A loop proline stands out at this site, beside strands rich in leucine and isoleucine. The target is an S1 motif domain-containing protein from Terrisporobacter, and the binder is a nanobody, numbered sequentially along its chain. All structures and binding changes here come from a computational model, not from measurement.

Target sequence: MIIKYTEEDIVSMEIMNKIFCKGTIMTIGGDRIPLKLPGTYILELGYEGNKYEINDKEIFDSYEVGQFIKLKLVESLDQNRNIIKYDLLKLK

Starting nanobody: QVQLQESGGGLVQAGGSLRLSCAASGSGSSINGMGWYRQAPGKQREFVAISVEEQQYYAGSVKGRFTISRDNAKNTVYLQMNSLEPEDTAVYYCNVIWAQEQYWGQGTQVTVSA

Predicted complex (target, then binder):
């Protein structure tokens, strides 16, 4: 994967879906160490025909499916401007 | 989704040190846990260390010799390996927990010569 461009902009994304997974305990290693995982608060977002995801409790609690949220979208693109990776940043 | 880039492996003499790095990129979501497993030839992959939020966990065999740390701004986890022994020879795999699912790097070889 070769990044040719990095672009950022403030965009308005639609909340397409909300997925909550409660916290759990995961046992790891031969010592059976109890690893406490926090809950996850996933929002599936739509923008210009692409899907994006963010895991954020404050946004999850504040927005409902069908609403729009403004976020900073940072994208890394290849030479044909295909999205290689992205990041979503809160504006506060 | 989550993409992992490992670095820092190599060949070192017993008693030496290495520092592994793993940078995560992708969906831009918060990552629950970042850590390391290892697999020696002919053995099962075994847990080494993991950082979840403000907690660090270590396998008994590496406590006191290995230190895990994170740079959350860069979504990067580090493993400082000191006092290395030939028994530490393995492929070391970055492990990320996102949305309670595990993701794995391709591995970096660490070889400790006597």
């Amino acid at each position: 994967m070769i990044i040719k461009y990095t672009e950022e902009d403030i965009v308005s994304m639609e909340i397409m879906n909300k997925i909550f997974c409660k916290g759990t305990i995961m046992t790891i290693g031969g010592d059976r160490i109890p690893l406490k995982l926090p809950g996850t608060y996933i929002l599936e977002l739509g923008y210009e025909g692409n899907k994006y995801e963010i895991n954020d409790k404050e946004i999850f609690d504040s927005y409902e499916v069908g609403q729009f949220i403004k976020l900073k979208l940072v994208e890394s693109l290849d030479q044909n401007r295909n999205i290689i990776k992205y990041d979503l940043l809160k504006l506060k | 989704q989550v993409q992992l880039q490992e670095s820092g492996g190599g060949l070192v003499q017993a008693g030496g040190s290495l520092r592994l790095s793993c940078a995560a990129s992708g969906s831009g979501s918060s990552i629950n846990g970042m850590g390391w497993y290892r697999q020696a030839p002919g053995k099962q992959r075994e847990f080494v260390a993991i950082s979840v939020e403000e907690q660090q966990y270590y396998a008994g065999s590496v406590k006191g010799r290995f230190t895990i740390s994170r740079d959350n701004a860069k979504n990067t986890v580090y493993l400082q390996m000191n006092s290395l022994e030939p028994e530490d020879t393995a492929v070391y795999y970055c492990n990320v927990i996102w949305a309670q699912e595990q993701y794995w790097g391709q591995g970096t070889q660490v070889t400790v010569s006597a």

Each step modifies the parent sequence, the best design so far.

## Step 1: S29L, I50V, Y58R

In CDR1, S29 lies against target I54 and N55. In CDR2, I50 rests on target L35 and Y58 grazes target I33. Predicted binding is essentially unchanged, so the parent sequence stays. L29 reaches target I54, D56 and L88 through K90, V50 adds target I28, and R58 remains peripheral. More contact does not necessarily make a better interface.

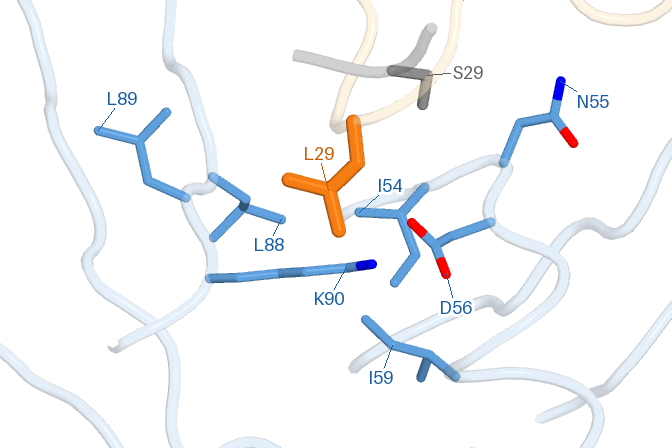
S29L, with the old side chain gray, the new one orange, and target residues including I54, D56 and L88 blue. Here and below, any dashes link polar atoms that lie close in one sampled model; the text goes by what most predictions agree on, which may be fewer bonds.

## Step 2: S27G, S29N, Q102S

The backbone of CDR1 S27 hydrogen-bonds to target Y86, S29 meets target I54 and N55, and CDR3 Q102 leans on target M26. The substitutions are predicted to be harmless but bring no gain, and are not kept. N29 bonds to the backbone of target N55, while the Y86 and M26 contacts disappear, suggesting that neither is essential.

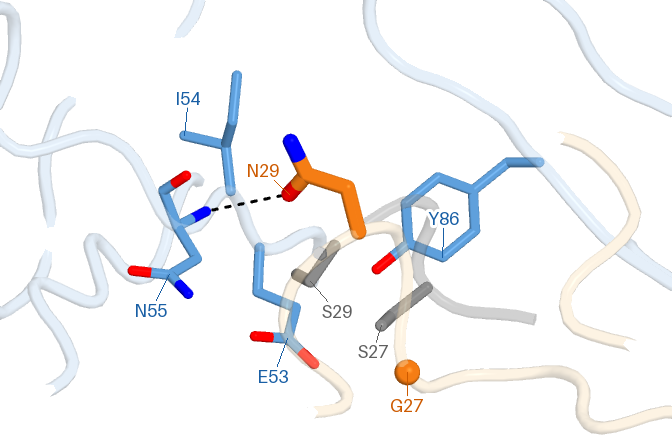
S29N and S27G near target E53, I54, N55 and Y86.

## Step 3: G26A, Y57F, A99V

CDR2 Y57 covers target I33 and L35. CDR1 G26 only brushes target K85 through D87, as CDR3 A99 does target T40 and I42. This set is predicted to impair binding and is dropped. The model cannot place the variant reliably, so no contacts are available to explain the loss.

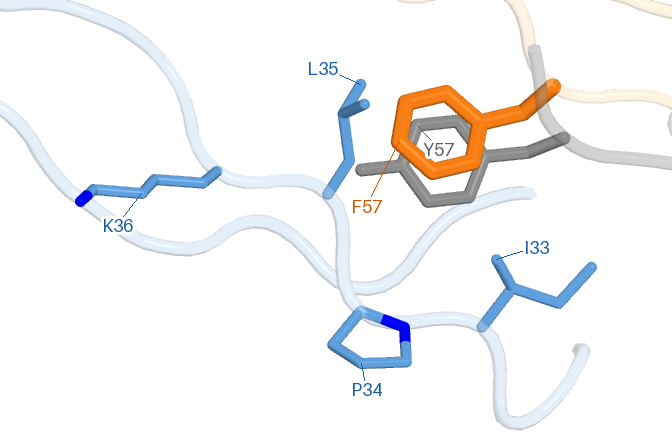
Y57F with target I33, P34, L35 and K36.

## Step 4: G28V, Q100N

CDR1 G28 skims target Y86 through L88. CDR3 Q100 rests on target L37 and hydrogen-bonds to the target backbone at K22 and P38. The modelled interface deteriorates, and the parent sequence stands. A shorter amide might struggle to make both bonds, but the binding geometry is uncertain and neither substitution can be singled out.

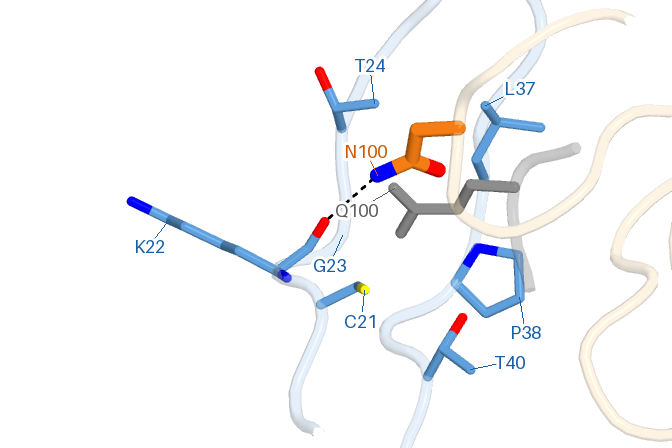
Q100N among target K22, T24, L37 and P38.

## Step 5: G28V, S29A, W98R

G28 sits loosely by target Y86 through L88, S29 contacts target I54 and N55, and CDR3 W98 hardly reaches target I42 and E53. Together the substitutions are predicted to improve binding, and all enter the parent sequence.

R98 forms a salt bridge with target E53. A29 bonds to that glutamate through its backbone and lies against it and target I54, with V28 nearby. Binder S30 now meets target I42, and Q100 trades target L37 and P38 for T24. Organizing two loops around one acidic residue plausibly explains the gain, though the credit is shared.

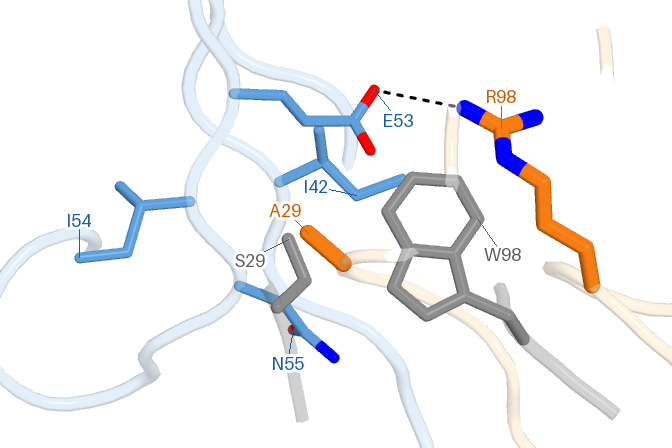
S29A and W98R beside target I42, E53, I54 and N55.

## Step 6: S30G, A99L

CDR1 S30 rests on target I42, while A99 makes only glancing contact with target C21 and T40. The modelled interface improves greatly, and both substitutions are carried forward. L99 packs against target T40 and I42, G30 keeps only light contacts, and binder N32 gains a hydrogen bond to target T40. Leucine probably buries surface that alanine cannot reach, and glycine may make room for it.

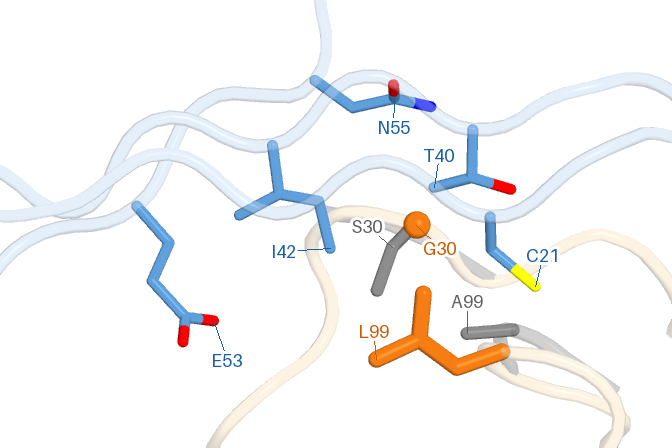
A99L and S30G with target C21, T40, I42 and N55.

## Step 7: G33A, Q55E, Q100N

CDR1 G33 and CDR2 Q55 have no stable partners. Q100 touches target C21 and T24 and bonds to the backbone of target K22. Predicted binding holds level, and nothing is adopted. N100 keeps the C21 contact and the K22 bond, and A33 grazes target L37. Binder N32 gains a bond to the backbone of target P38 while binder G60 loses one to target D31, so gains and losses may cancel.

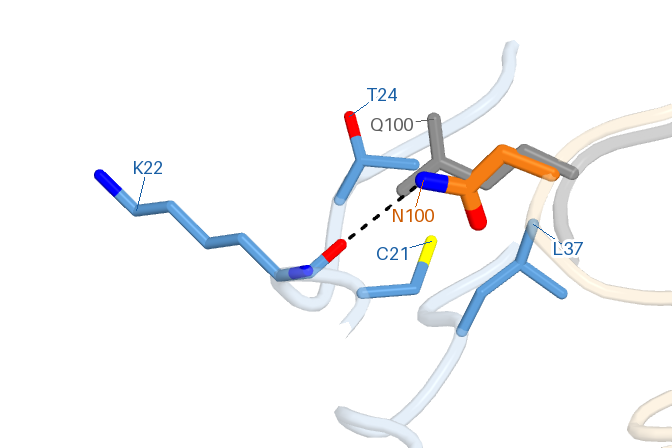
Q100N next to target C21, K22, T24 and L37.

## Step 8: S27L, A29M

S27 now brushes target E53, and A29 fits against target E53 and I54. The pair is predicted to destabilize the complex severely and is discarded. Both new side chains contact target Y86, but M29 leaves target I54 and binder L99 loses target I42. The added bulk may draw CDR1 out of an arrangement that also supports CDR3.

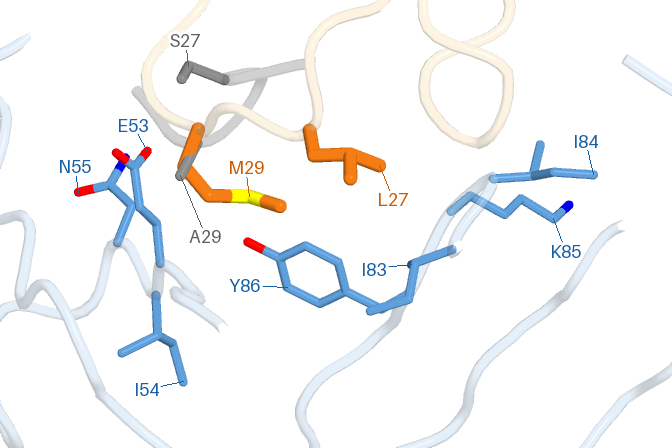
A29M and S27L near target E53, I54, I83 and Y86.

## Step 9: N32Q, G33A, Q100N

CDR1 N32 lies on target P38 and bonds to target T40, G33 has no partner, and Q100 engages target C21, K22 and T24. This combination is predicted to be helpful and becomes the parent sequence.

Q32 spans target L37 and P38 and bonds to the P38 backbone. A33 grazes target L37, and N100 preserves the glutamine's contacts. Because G33A and Q100N bring no gain alongside Q55E in step 7, N32Q is the likeliest contributor. Its extra methylene may let it pack and hydrogen-bond more comfortably.

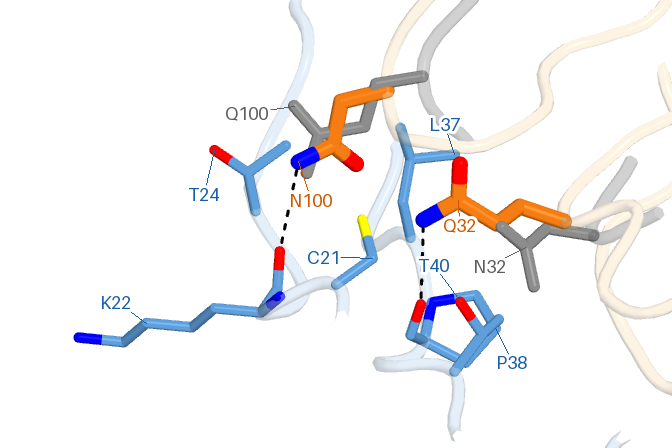
Q100N and N32Q with target C21, K22, T24, L37 and P38.

## Step 10: A33G, Q55E, E101R

A33 is just within reach of target L37, whereas Q55 and CDR3 E101 make no lasting contact. The model sees little difference, and the parent sequence is retained. None of the new residues engages the target, which probably explains why even a charge reversal is tolerated.

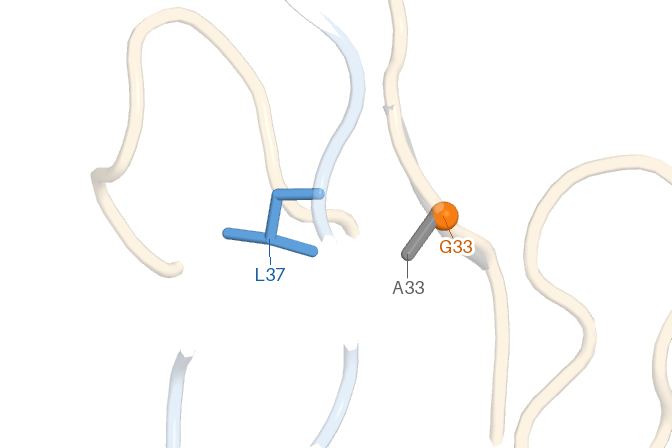
A33G beside target L37.

## Step 11: G26I, V52L, Y57S

G26 is now clear of the target. In CDR2, V52 touches target L35, and Y57 covers target I33 and L35. The substitutions are predicted to be harmful and are rejected. I26 picks up target I83 through Y86 and L52 stays on target L35, but S57 touches nothing and binder E53 leaves target P38. Uncovering the hydrophobic patch beneath the tyrosine is a plausible cause.

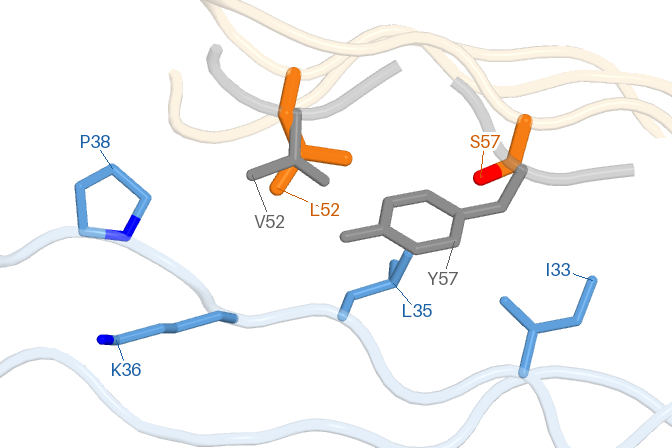
V52L and Y57S over target I33, L35, K36 and P38.

## Step 12: S27D, Q32F, V52A

S27 hydrogen-bonds to target E53, Q32 holds target L37 and P38, and V52 meets target L35. Here the modelled interface deteriorates sharply, so the parent sequence remains. D27 gains a salt bridge to target K51 but puts negative charge beside target E53. F32 packs broadly yet cannot bond to the target backbone, and both A52 and binder I50 largely withdraw from target L35. Repulsion, a lost bond and thinner packing could all contribute.

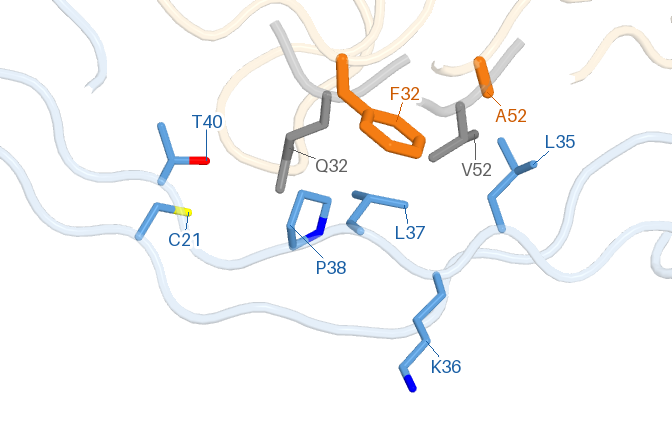
Q32F and V52A near target L35, L37 and P38.

## Step 13: Y57F, L99M

Y57 lies across target I33 and L35, and L99 now sits against target I19 and C21. The outcome is neutral for predicted binding, and neither change is kept. F57 retains only target L35. M99 adds target I42, while binder N100 loses target C21. Similar hydrophobic side chains seem to exchange contacts evenly.

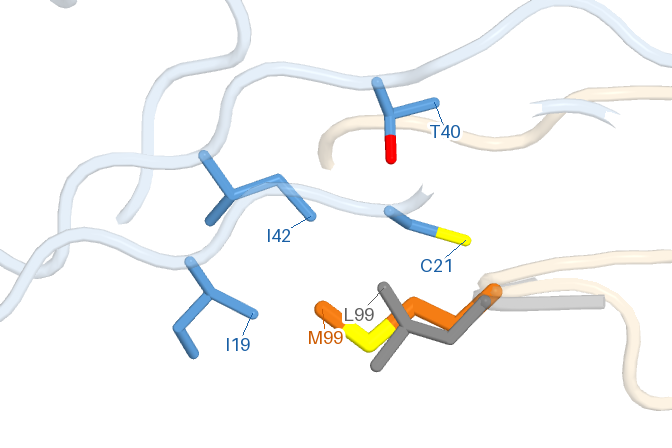
L99M with target I19, C21, T40 and I42.

## Step 14: Q55E, Q56R, Q102P

CDR2 Q55 and Q56 have no consistent partners, and Q102 only skims target M26. These substitutions are predicted to be harmless, without displacing the parent sequence. All three new residues stay off the target, consistent with these positions contributing little.

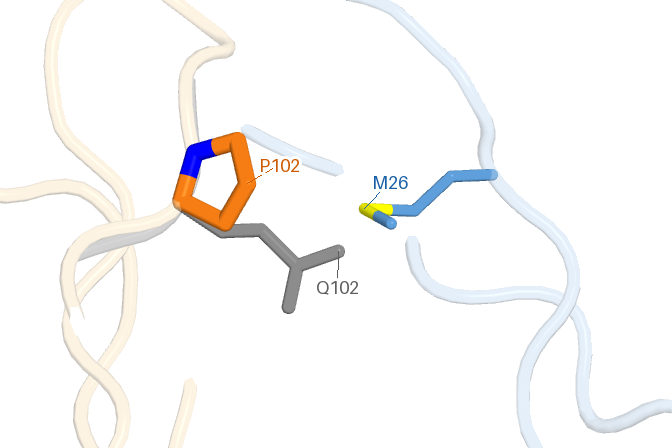
Q102P near target M26.

## Step 15: G30Y, Q102Y

G30 lightly touches target T40, I42 and N55, as Q102 does target M26. The two tyrosines are predicted to impair binding greatly and are not retained. Y30 contacts target I42 and E53 through N55, bonding to the N55 backbone, and Y102 rests on target M26. However, binder A29 loses target I54, and framework F47 loses target I33. A ring at position 30 may shift the whole nanobody, although Y102 could share the blame.

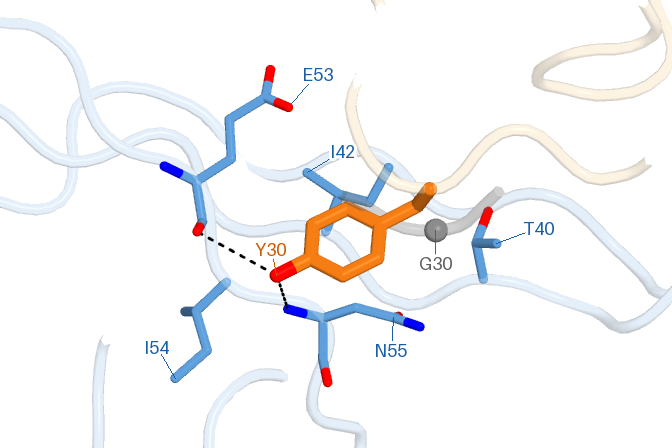
G30Y among target T40, I42, E53, I54 and N55.

## Step 16: Q56R, Y57H, L99M

Q56 is unengaged, Y57 covers target I33 and L35, and L99 meets target I19 and C21. The modelled interface is about as good as before, leaving the parent sequence in place. R56 finds no partner, H57 keeps only target I33, and M99 again adds target I42 as binder N100 loses target C21. Another ring apparently serves at position 57.

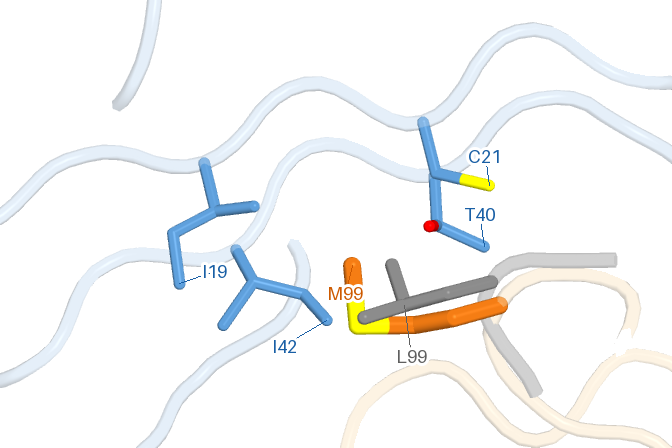
L99M beside target I19, C21, T40 and I42.

## What the target wants

The best design comes from step 9. It carries G28V, S29A, S30G, N32Q, G33A, W98R, A99L and Q100N, and is predicted to bind far better than the start, with a confidently modelled interface.

Final nanobody: QVQLQESGGGLVQAGGSLRLSCAASGSVAGIQAMGWYRQAPGKQREFVAISVEEQQYYAGSVKGRFTISRDNAKNTVYLQMNSLEPEDTAVYYCNVIRLNEQYWGQGTQVTVSA

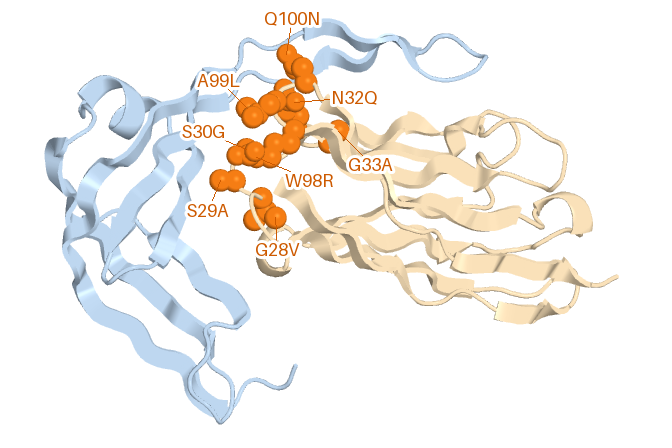
The final complex, with the target pale blue, the binder pale orange, and side chains that differ from the start as orange spheres.

The predictions favor hydrophobic cover for the target's strands. Framework F47 lies on target I28, G29 and I33, binder I50 and V52 on target L35, and binder I97 on target M26 and L37. Position 57 suits a ring over target I33 or L35, and position 99 suits leucine or methionine against target I19 and C21.

They also favor well-placed polar partners. Binder R98 and S27 meet target E53 with a positive charge and a hydrogen bond, while binder Q32 and N100 bond to the target backbone at P38 and K22, respectively.

Once this arrangement is in place, the model prefers small residues at binder positions 27, 29 and 30. Bulk there, an acid beside target E53, loss of the amide at 32 and reduced cover of target L35 are best avoided, although each appears only in combination with other substitutions. Binder positions 55, 56 and 101 make no stable contact and are predicted to tolerate changes in charge.